# Reading an antibody interface with a mobile element protein

The target is a mobile element protein from Pseudomonadota, possibly just one domain of it.

Target sequence: MDNATLIGIDLGKHTFHLHGQDSKGKAVFRKKLSRKQLIEFFSIFHACTIVMEACAGLHYMARKLATFGHMVNLISPQFVRPFVK

The site spans helical residues (Q37, E40, F41, I44, F68), strand residues (K31, L33) and loops (M1, D2, F45 to A47, G69). The binder is an antibody Fv.

Starting design: VH: DVQLQESGPSLVKPSQTLSLTCSVTGDSVSDSFWSWIRKFPGNRLEYMGYVFFDGDTYYNPSLKSRISITRDTSKNQYYLDLNSVTTEDTATYYCANGVPEYWGQGTLVTVSA VL: DIVLTQSPATLSVTPGNSVSLSCRASQSVRNVLHWYQQKSHESPRLLIKYATESLSGIPSRFRGRGRGTRFRLSINSVETEDFGMYFCQQSLSSPITFGGGTKLEIK

Predicted complex (target, then binder):
Amino acid sequence: MDNATLIGIDLGKHTFHLHGQDSKGKAVFRKKLSRKQLIEFFSIFHACTIVMEACAGLHYMARKLATFGHMVNLISPQFVRPFVK
Amino acid sequence: DVQLQESGPSLVKPSQTLSLTCSVTGDSVSDSFWSWIRKFPGNRLEYMGYVFFDGDTYYNPSLKSRISITRDTSKNQYYLDLNSVTTEDTATYYCANGVPEYWGQGTLVTVSA
Amino acid sequence: DIVLTQSPATLSVTPGNSVSLSCRASQSVRNVLHWYQQKSHESPRLLIKYATESLSGIPSRFRGRGRGTRFRLSINSVETEDFGMYFCQQSLSSPITFGGGTKLEIK
């Protein structure tokens, strides 16, 4: 978990699906988090690159996560789906 | 409004396991992450590790496989186990939550023959 | 590991005067640096998070500034209750590390 440098975040109906990768692109963890748990996870997790959907209501979350020191990139939902599969 | 309180022995012999309990009120152990931090004589602080609400842990590499942080959600407690202690493990141990924003009162553990 | 170097180790001040405490990181921690106060026989108290964000209930005389590798904690018009140890901490990079502390004492 602590060697992840990139975390893809996919939005489910009421939850967030995290897919962590190391610097070589190897999958190192997956988590399913509520909104509160997402904020708490990234408040302690070491700075990394976050890639998440550019959806309504996620711009605030992206700004929040950036205040913790993460590099947050918003991308089209169709480009986030490969992290899930 | 989160409160944390450490408990456990104040004296541990070398080579034994140091075991501490943190009792939490004002929040659920299953809803956040919970950490252990220690302060050595001479005012040096060391972040030992934490346990997430899903049971995943982070441990400081300096403690390697000697450390274990576990929890009991039914008692709203979490625990520190530090194996194979030496006199260099003498410190004040704190449980903590947040950045950490909330700290326990701390408990001094002396490792001595 | 990211080493945090605090200076001075001890700072003697007369109440009413202002002081500035230094924390220097061995490599950039961006803004992910926090300041704690610890008085004798007390637990650490978080004063400032993310370099500049004051916690609720922290007196406005405490102000944090800095980014990257150089950070300062300012205390305007030191009061007698402010004497004690001050620590900086980074949580940008694993492992999480603390500075060695600055003791603020009465002159």

Numbering is sequential along each chain. Binder residues are marked VH or VL, and unmarked residues are the target's. Nothing here was measured: the structures are computed, and so is every verdict on binding. Each variant is built on and compared with the incumbent, the best design so far.

## VL S94Q

Q: What does a longer polar side chain do in CDR-L3?

A: Predicted binding is about unchanged. Serine only grazes H46, whereas glutamine rests against it and hydrogen-bonds to the I44 backbone. The added contacts bring no clear gain, and the incumbent stays.

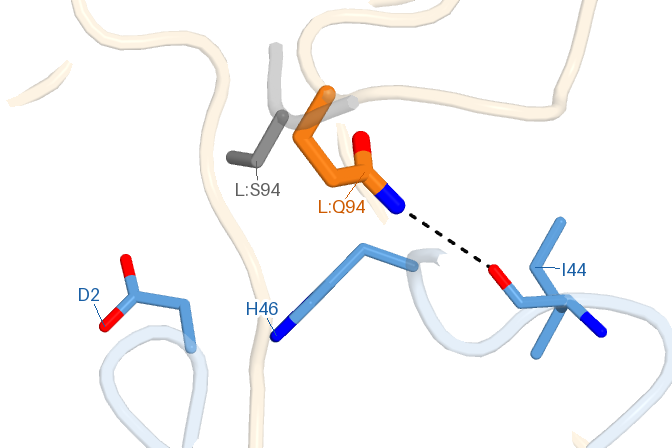
VL S94Q near D2, I44 and H46, with the old side chain gray, the new one orange and target residues blue. These views use one predicted model apiece and draw its polar contacts as dashes; only those that persist from model to model count as bonds in the text.

## VH V99T + VL S94Q

Q: What if a CDR-H3 threonine accompanies that glutamine?

A: Again the variant is a comparable predicted binder, and it is not kept. Neither residue at VH 99 touches the target steadily. VL Q94 lies against H46, and VH F52 picks up K31 and L33.

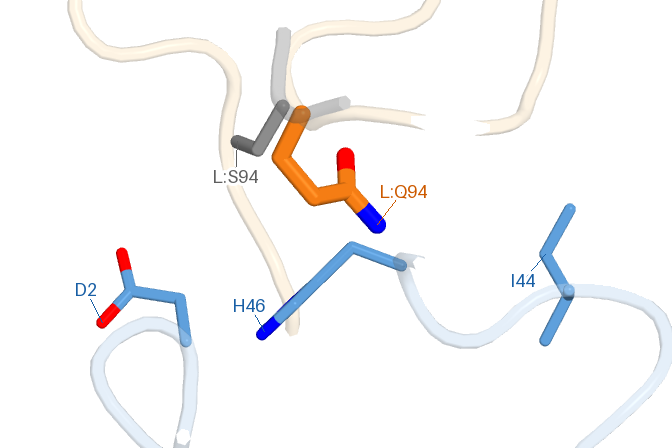
VL S94Q beside D2, I44 and H46.

## VH F53S + VL Y50L

Q: How does the design fare with two aromatic rings replaced?

A: It is a poorer predicted binder. In the incumbent, VH F53 in CDR-H2 covers L33 and Q37, while VL Y50 in CDR-L2 meets F68. The variant cannot be placed reliably, perhaps because smaller side chains cover less of these surfaces.

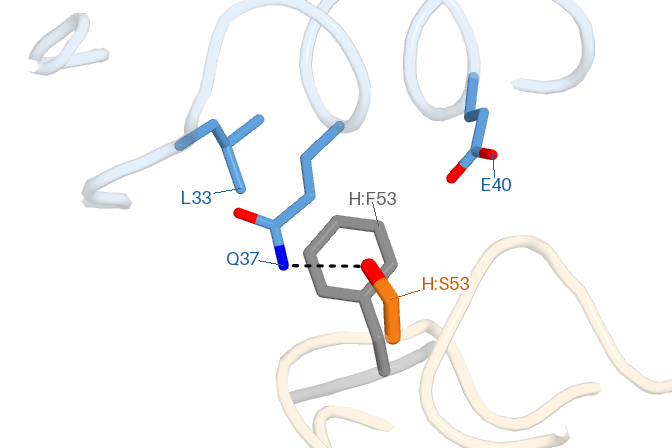
VH F53S with L33, Q37 and E40.

## VH D27F + VH S32E

Q: What follows from moving an acid along CDR-H1 and adding a ring?

A: A poorer predicted binder results, its position on the target uncertain. VH D27 originally brushes K36, and VH S32 brushes E40. The new glutamate might repel E40, though its effect cannot be separated from the phenylalanine's.

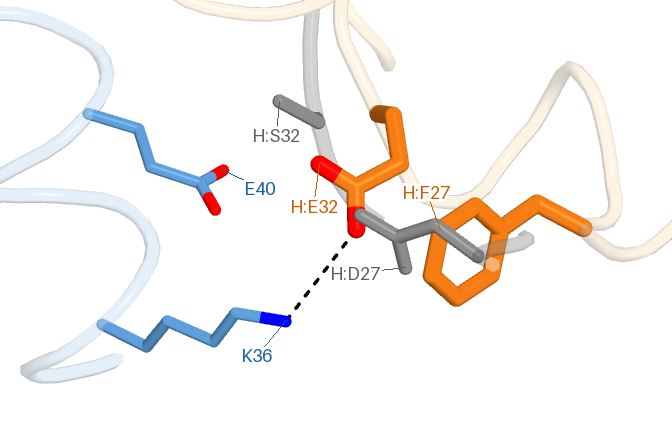
VH S32E and VH D27F near K36 and E40.

## VH S32H

Q: How does histidine compare with serine here?

A: The two are roughly level as predicted binders, so the incumbent remains. Histidine can donate a hydrogen bond to a carboxylate, and here it both bonds to and leans on E40. VH F52 also gains K31, yet neither addition shifts the outcome.

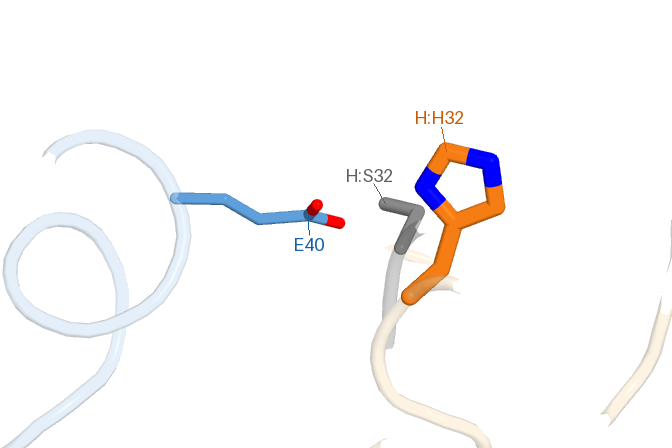
VH S32H beside E40.

## VH F53N + VL R30S

Q: What happens when two large side chains become small and polar?

A: The variant is a far poorer predicted binder, with no dependable placement. It replaces both the ring over L33 and Q37 and the CDR-L1 arginine that hydrogen-bonds to the G69 backbone. Either loss of reach could be responsible.

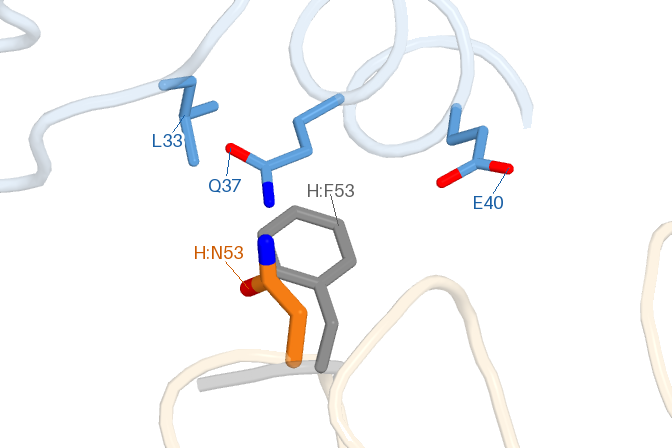
VH F53N with L33, Q37 and E40.

## VL S94L + VL I96V

Q: What comes of rearranging the nonpolar bulk in CDR-L3?

A: This pair makes a poorer predicted binder. Leucine replaces the serine near H46, and valine shortens the side chain resting on I44. With the resulting complex uncertain, contacts cannot tell us why.

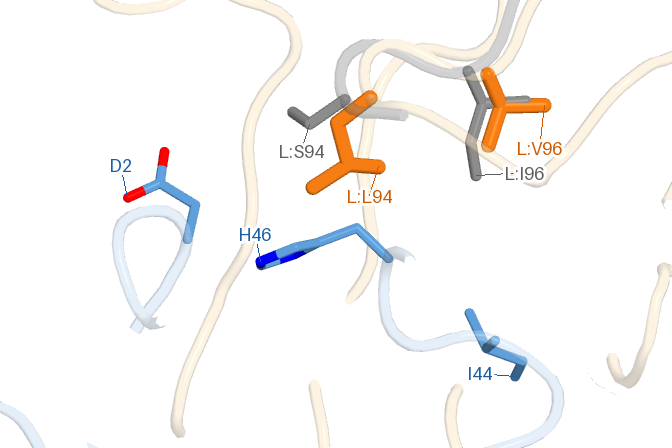
VL S94L and VL I96V near D2, I44 and H46.

## VH V99T + VL I96Q

Q: What about a polar residue in each third CDR?

A: The variant is a better predicted binder and becomes the incumbent. VH T99 still has no steady target contact, and VL Q96 only skims I44, where isoleucine sat against it. The contacts do not explain the gain. Threonine's earlier neutral showing hints at the glutamine, but no variant tests it alone.

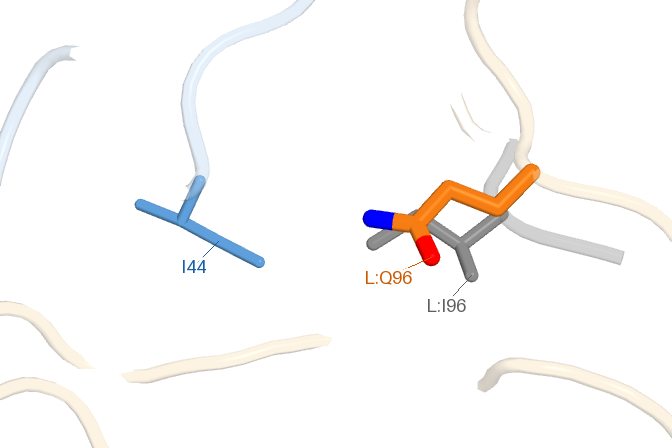
VL I96Q beside I44.

## VH D56W + VL Q96I

Q: What if tryptophan enters CDR-H2 while VL 96 reverts?

A: That gives a poorer predicted binder. Tryptophan touches M1, K31 and F45 but cannot form the aspartate's salt bridge to K31. The restored isoleucine hardly reaches I44, and a hydrogen bond from VH S32 to E40 disappears. The lost charge pair is a plausible cause, as is the reversion.

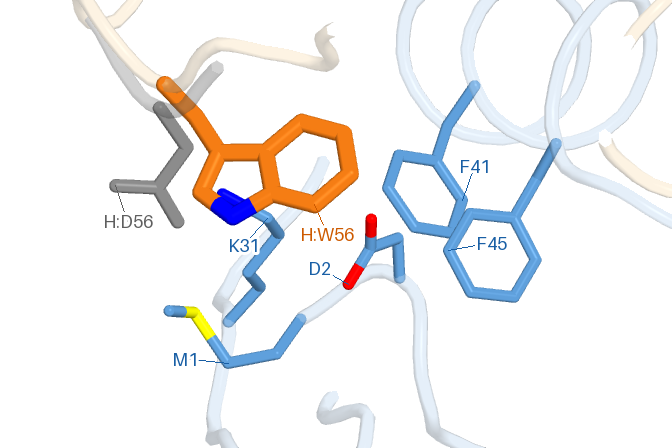
VH D56W among M1, D2, K31, F41 and F45.

## VH D31N + VH F33R

Q: How does a more positive CDR-H1 fare near E40?

A: It yields a much poorer predicted binder that cannot be positioned with confidence. VH D31 only grazes E40 in the incumbent, while VH F33 lies on I44. Arginine may suit that nonpolar neighbor badly, although both substitutions remain suspects.

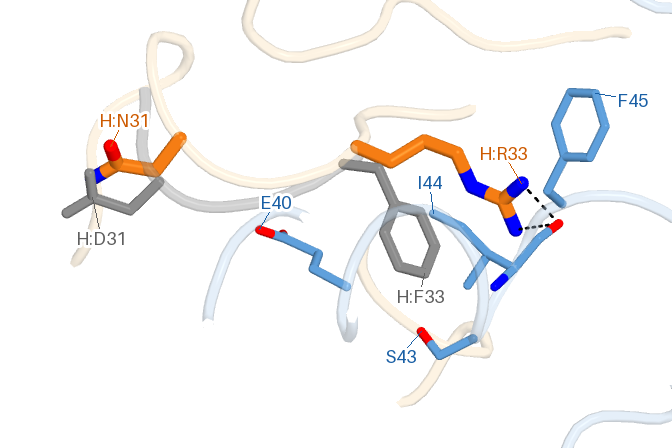
VH F33R and VH D31N near E40, S43, I44 and F45.

## VH F53L + VH D56S

Q: What do leucine and serine do together in CDR-H2?

A: This is a far poorer predicted binder, and its binding geometry is unresolved. Leucine keeps nonpolar character at the position facing L33 and Q37. Serine, however, removes a charge that paired with K31, which may be the costlier change.

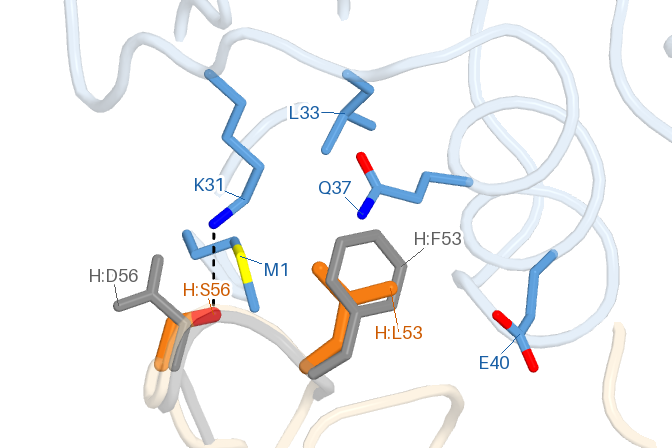
VH F53L and VH D56S with M1, K31, L33, Q37 and E40.

## VH F52Y + VL Y50R

Q: What is the effect of adding a hydroxyl and a positive charge?

A: The result is a poorer predicted binder. VH Y52 keeps the contacts with K31 and F41 and adds a hydrogen bond to the Q37 backbone. VL R50 still meets F68 but brings its charge close to K64, so repulsion may outweigh any benefit.

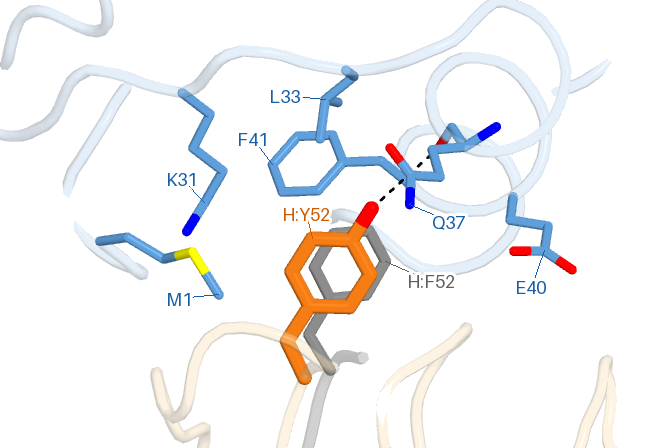
VH F52Y among M1, K31, L33, Q37, E40 and F41.

## VH F33P + VL R30K

Q: What happens with proline in CDR-H1 and lysine in CDR-L1?

A: Together they make a better predicted binder, and both are carried forward. Proline keeps the contact with I44, and lysine keeps the hydrogen bond to the G69 backbone. Proline might stiffen its loop, but these unchanged contacts neither explain the gain nor assign it to one substitution.

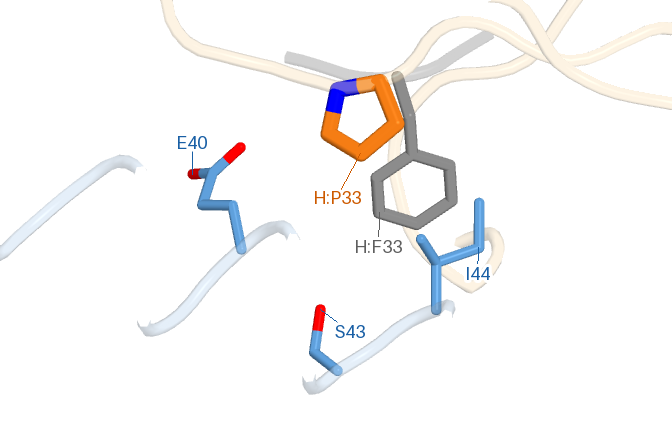
VH F33P near E40, S43 and I44.

## VH S32H

Q: How does this histidine fare in the present incumbent?

A: This time the variant is a better predicted binder and takes over. As before, histidine turns a glancing contact with E40 into packing and a hydrogen bond. The difference presumably lies in the substitutions adopted since, perhaps the neighboring VH P33.

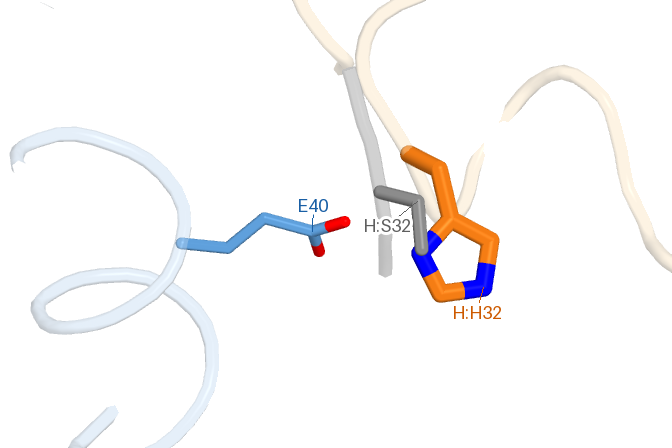
VH S32H next to E40.

## VH D54N

Q: What if a CDR-H2 aspartate becomes its amide?

A: The design becomes a far poorer predicted binder. The salt bridge to K31 gives way to a faint contact. Asparagine is nearly the same shape as aspartate and is the only substitution, so the negative charge is very likely what matters.

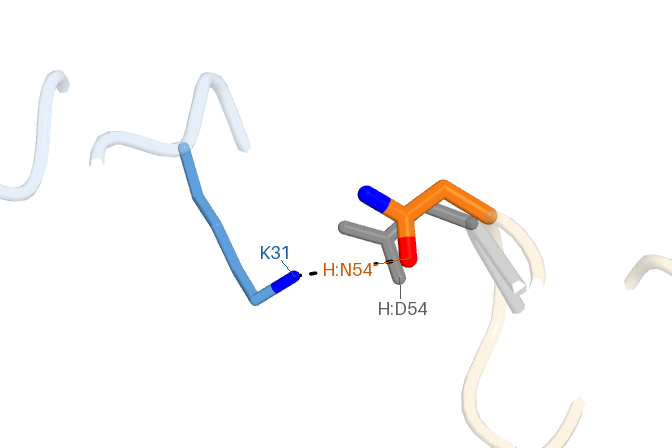
VH D54N beside K31.

## VH F53L + VL S94Q

Q: What do these previously seen substitutions do as a pair?

A: They give a better predicted binder, which becomes the incumbent. Leucine keeps Q37 but leaves L33, and VH F52 gains E40. Glutamine retains the H46 contact and hydrogen-bonds to the I44 backbone. Neither earns sole credit, but leucine is evidently tolerated here, suggesting that its earlier setback came from VH D56S or the different background.

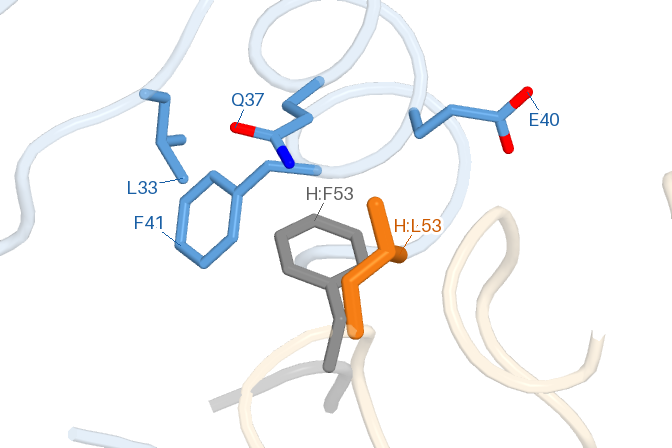
VH F53L with L33, Q37, E40 and F41.

## VH P33A

Q: What changes when the proline ring is trimmed to a methyl group?

A: Little: it is an equivalent predicted binder, and proline stays. Packing against E40 and I44 is exchanged for a backbone hydrogen bond to E40, which may compensate. Proline's rigidity therefore seems dispensable.

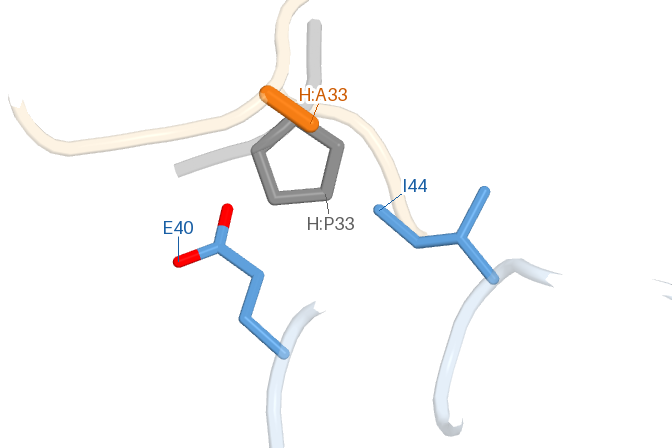
VH P33A near E40 and I44.

## The resulting design

The overall best carries VH S32H + F33P + F53L + V99T and VL R30K + S94Q + I96Q. It is a far better predicted binder than the start, with a confidently modelled interface.

Final design: VH: DVQLQESGPSLVKPSQTLSLTCSVTGDSVSDHPWSWIRKFPGNRLEYMGYVFLDGDTYYNPSLKSRISITRDTSKNQYYLDLNSVTTEDTATYYCANGTPEYWGQGTLVTVSA VL: DIVLTQSPATLSVTPGNSVSLSCRASQSVKNVLHWYQQKSHESPRLLIKYATESLSGIPSRFRGRGRGTRFRLSINSVETEDFGMYFCQQSLSQPQTFGGGTKLEIK

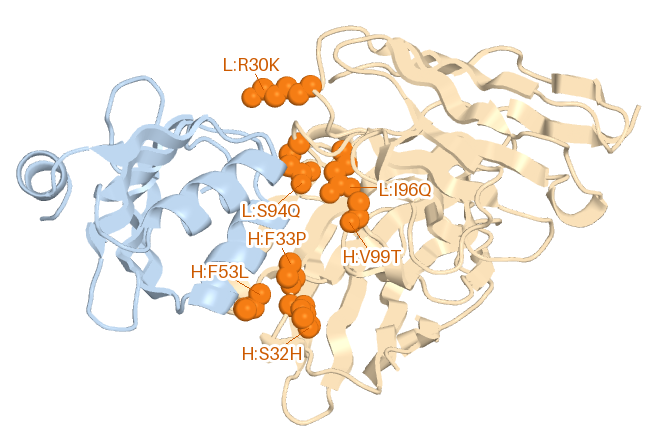
The whole final complex, with the target pale blue, the binder pale orange and side chains that differ from the start as orange spheres.

## What this target wants

The predictions favor negative charge beside K31, most clearly at VH 54 and probably at VH 56. Along the helix from Q37 to I44, they favor histidine at VH 32 to bond with E40, given the right background, and compact proline or alanine at VH 33. Nonpolar leucine or phenylalanine serves at VH 53. The best design also keeps aromatics at VH 50, VH 52, VH 58 and VL 50, against I44, F41, D2 and F68 respectively.

Exposed target backbone offers further partners: G69 for a long basic residue at VL 30, A47 for the backbone of VL L92, and I44 for glutamine at VL 94. Glutamine also appears to suit VL 96, despite making little contact.

Above all, the predictions argue against neutralizing VH D54. More tentatively, since these substitutions came in pairs, they disfavor losing VH D56, an acid at VH 32, arginine at VH 33 or VL 50, and small polar residues at VH 53.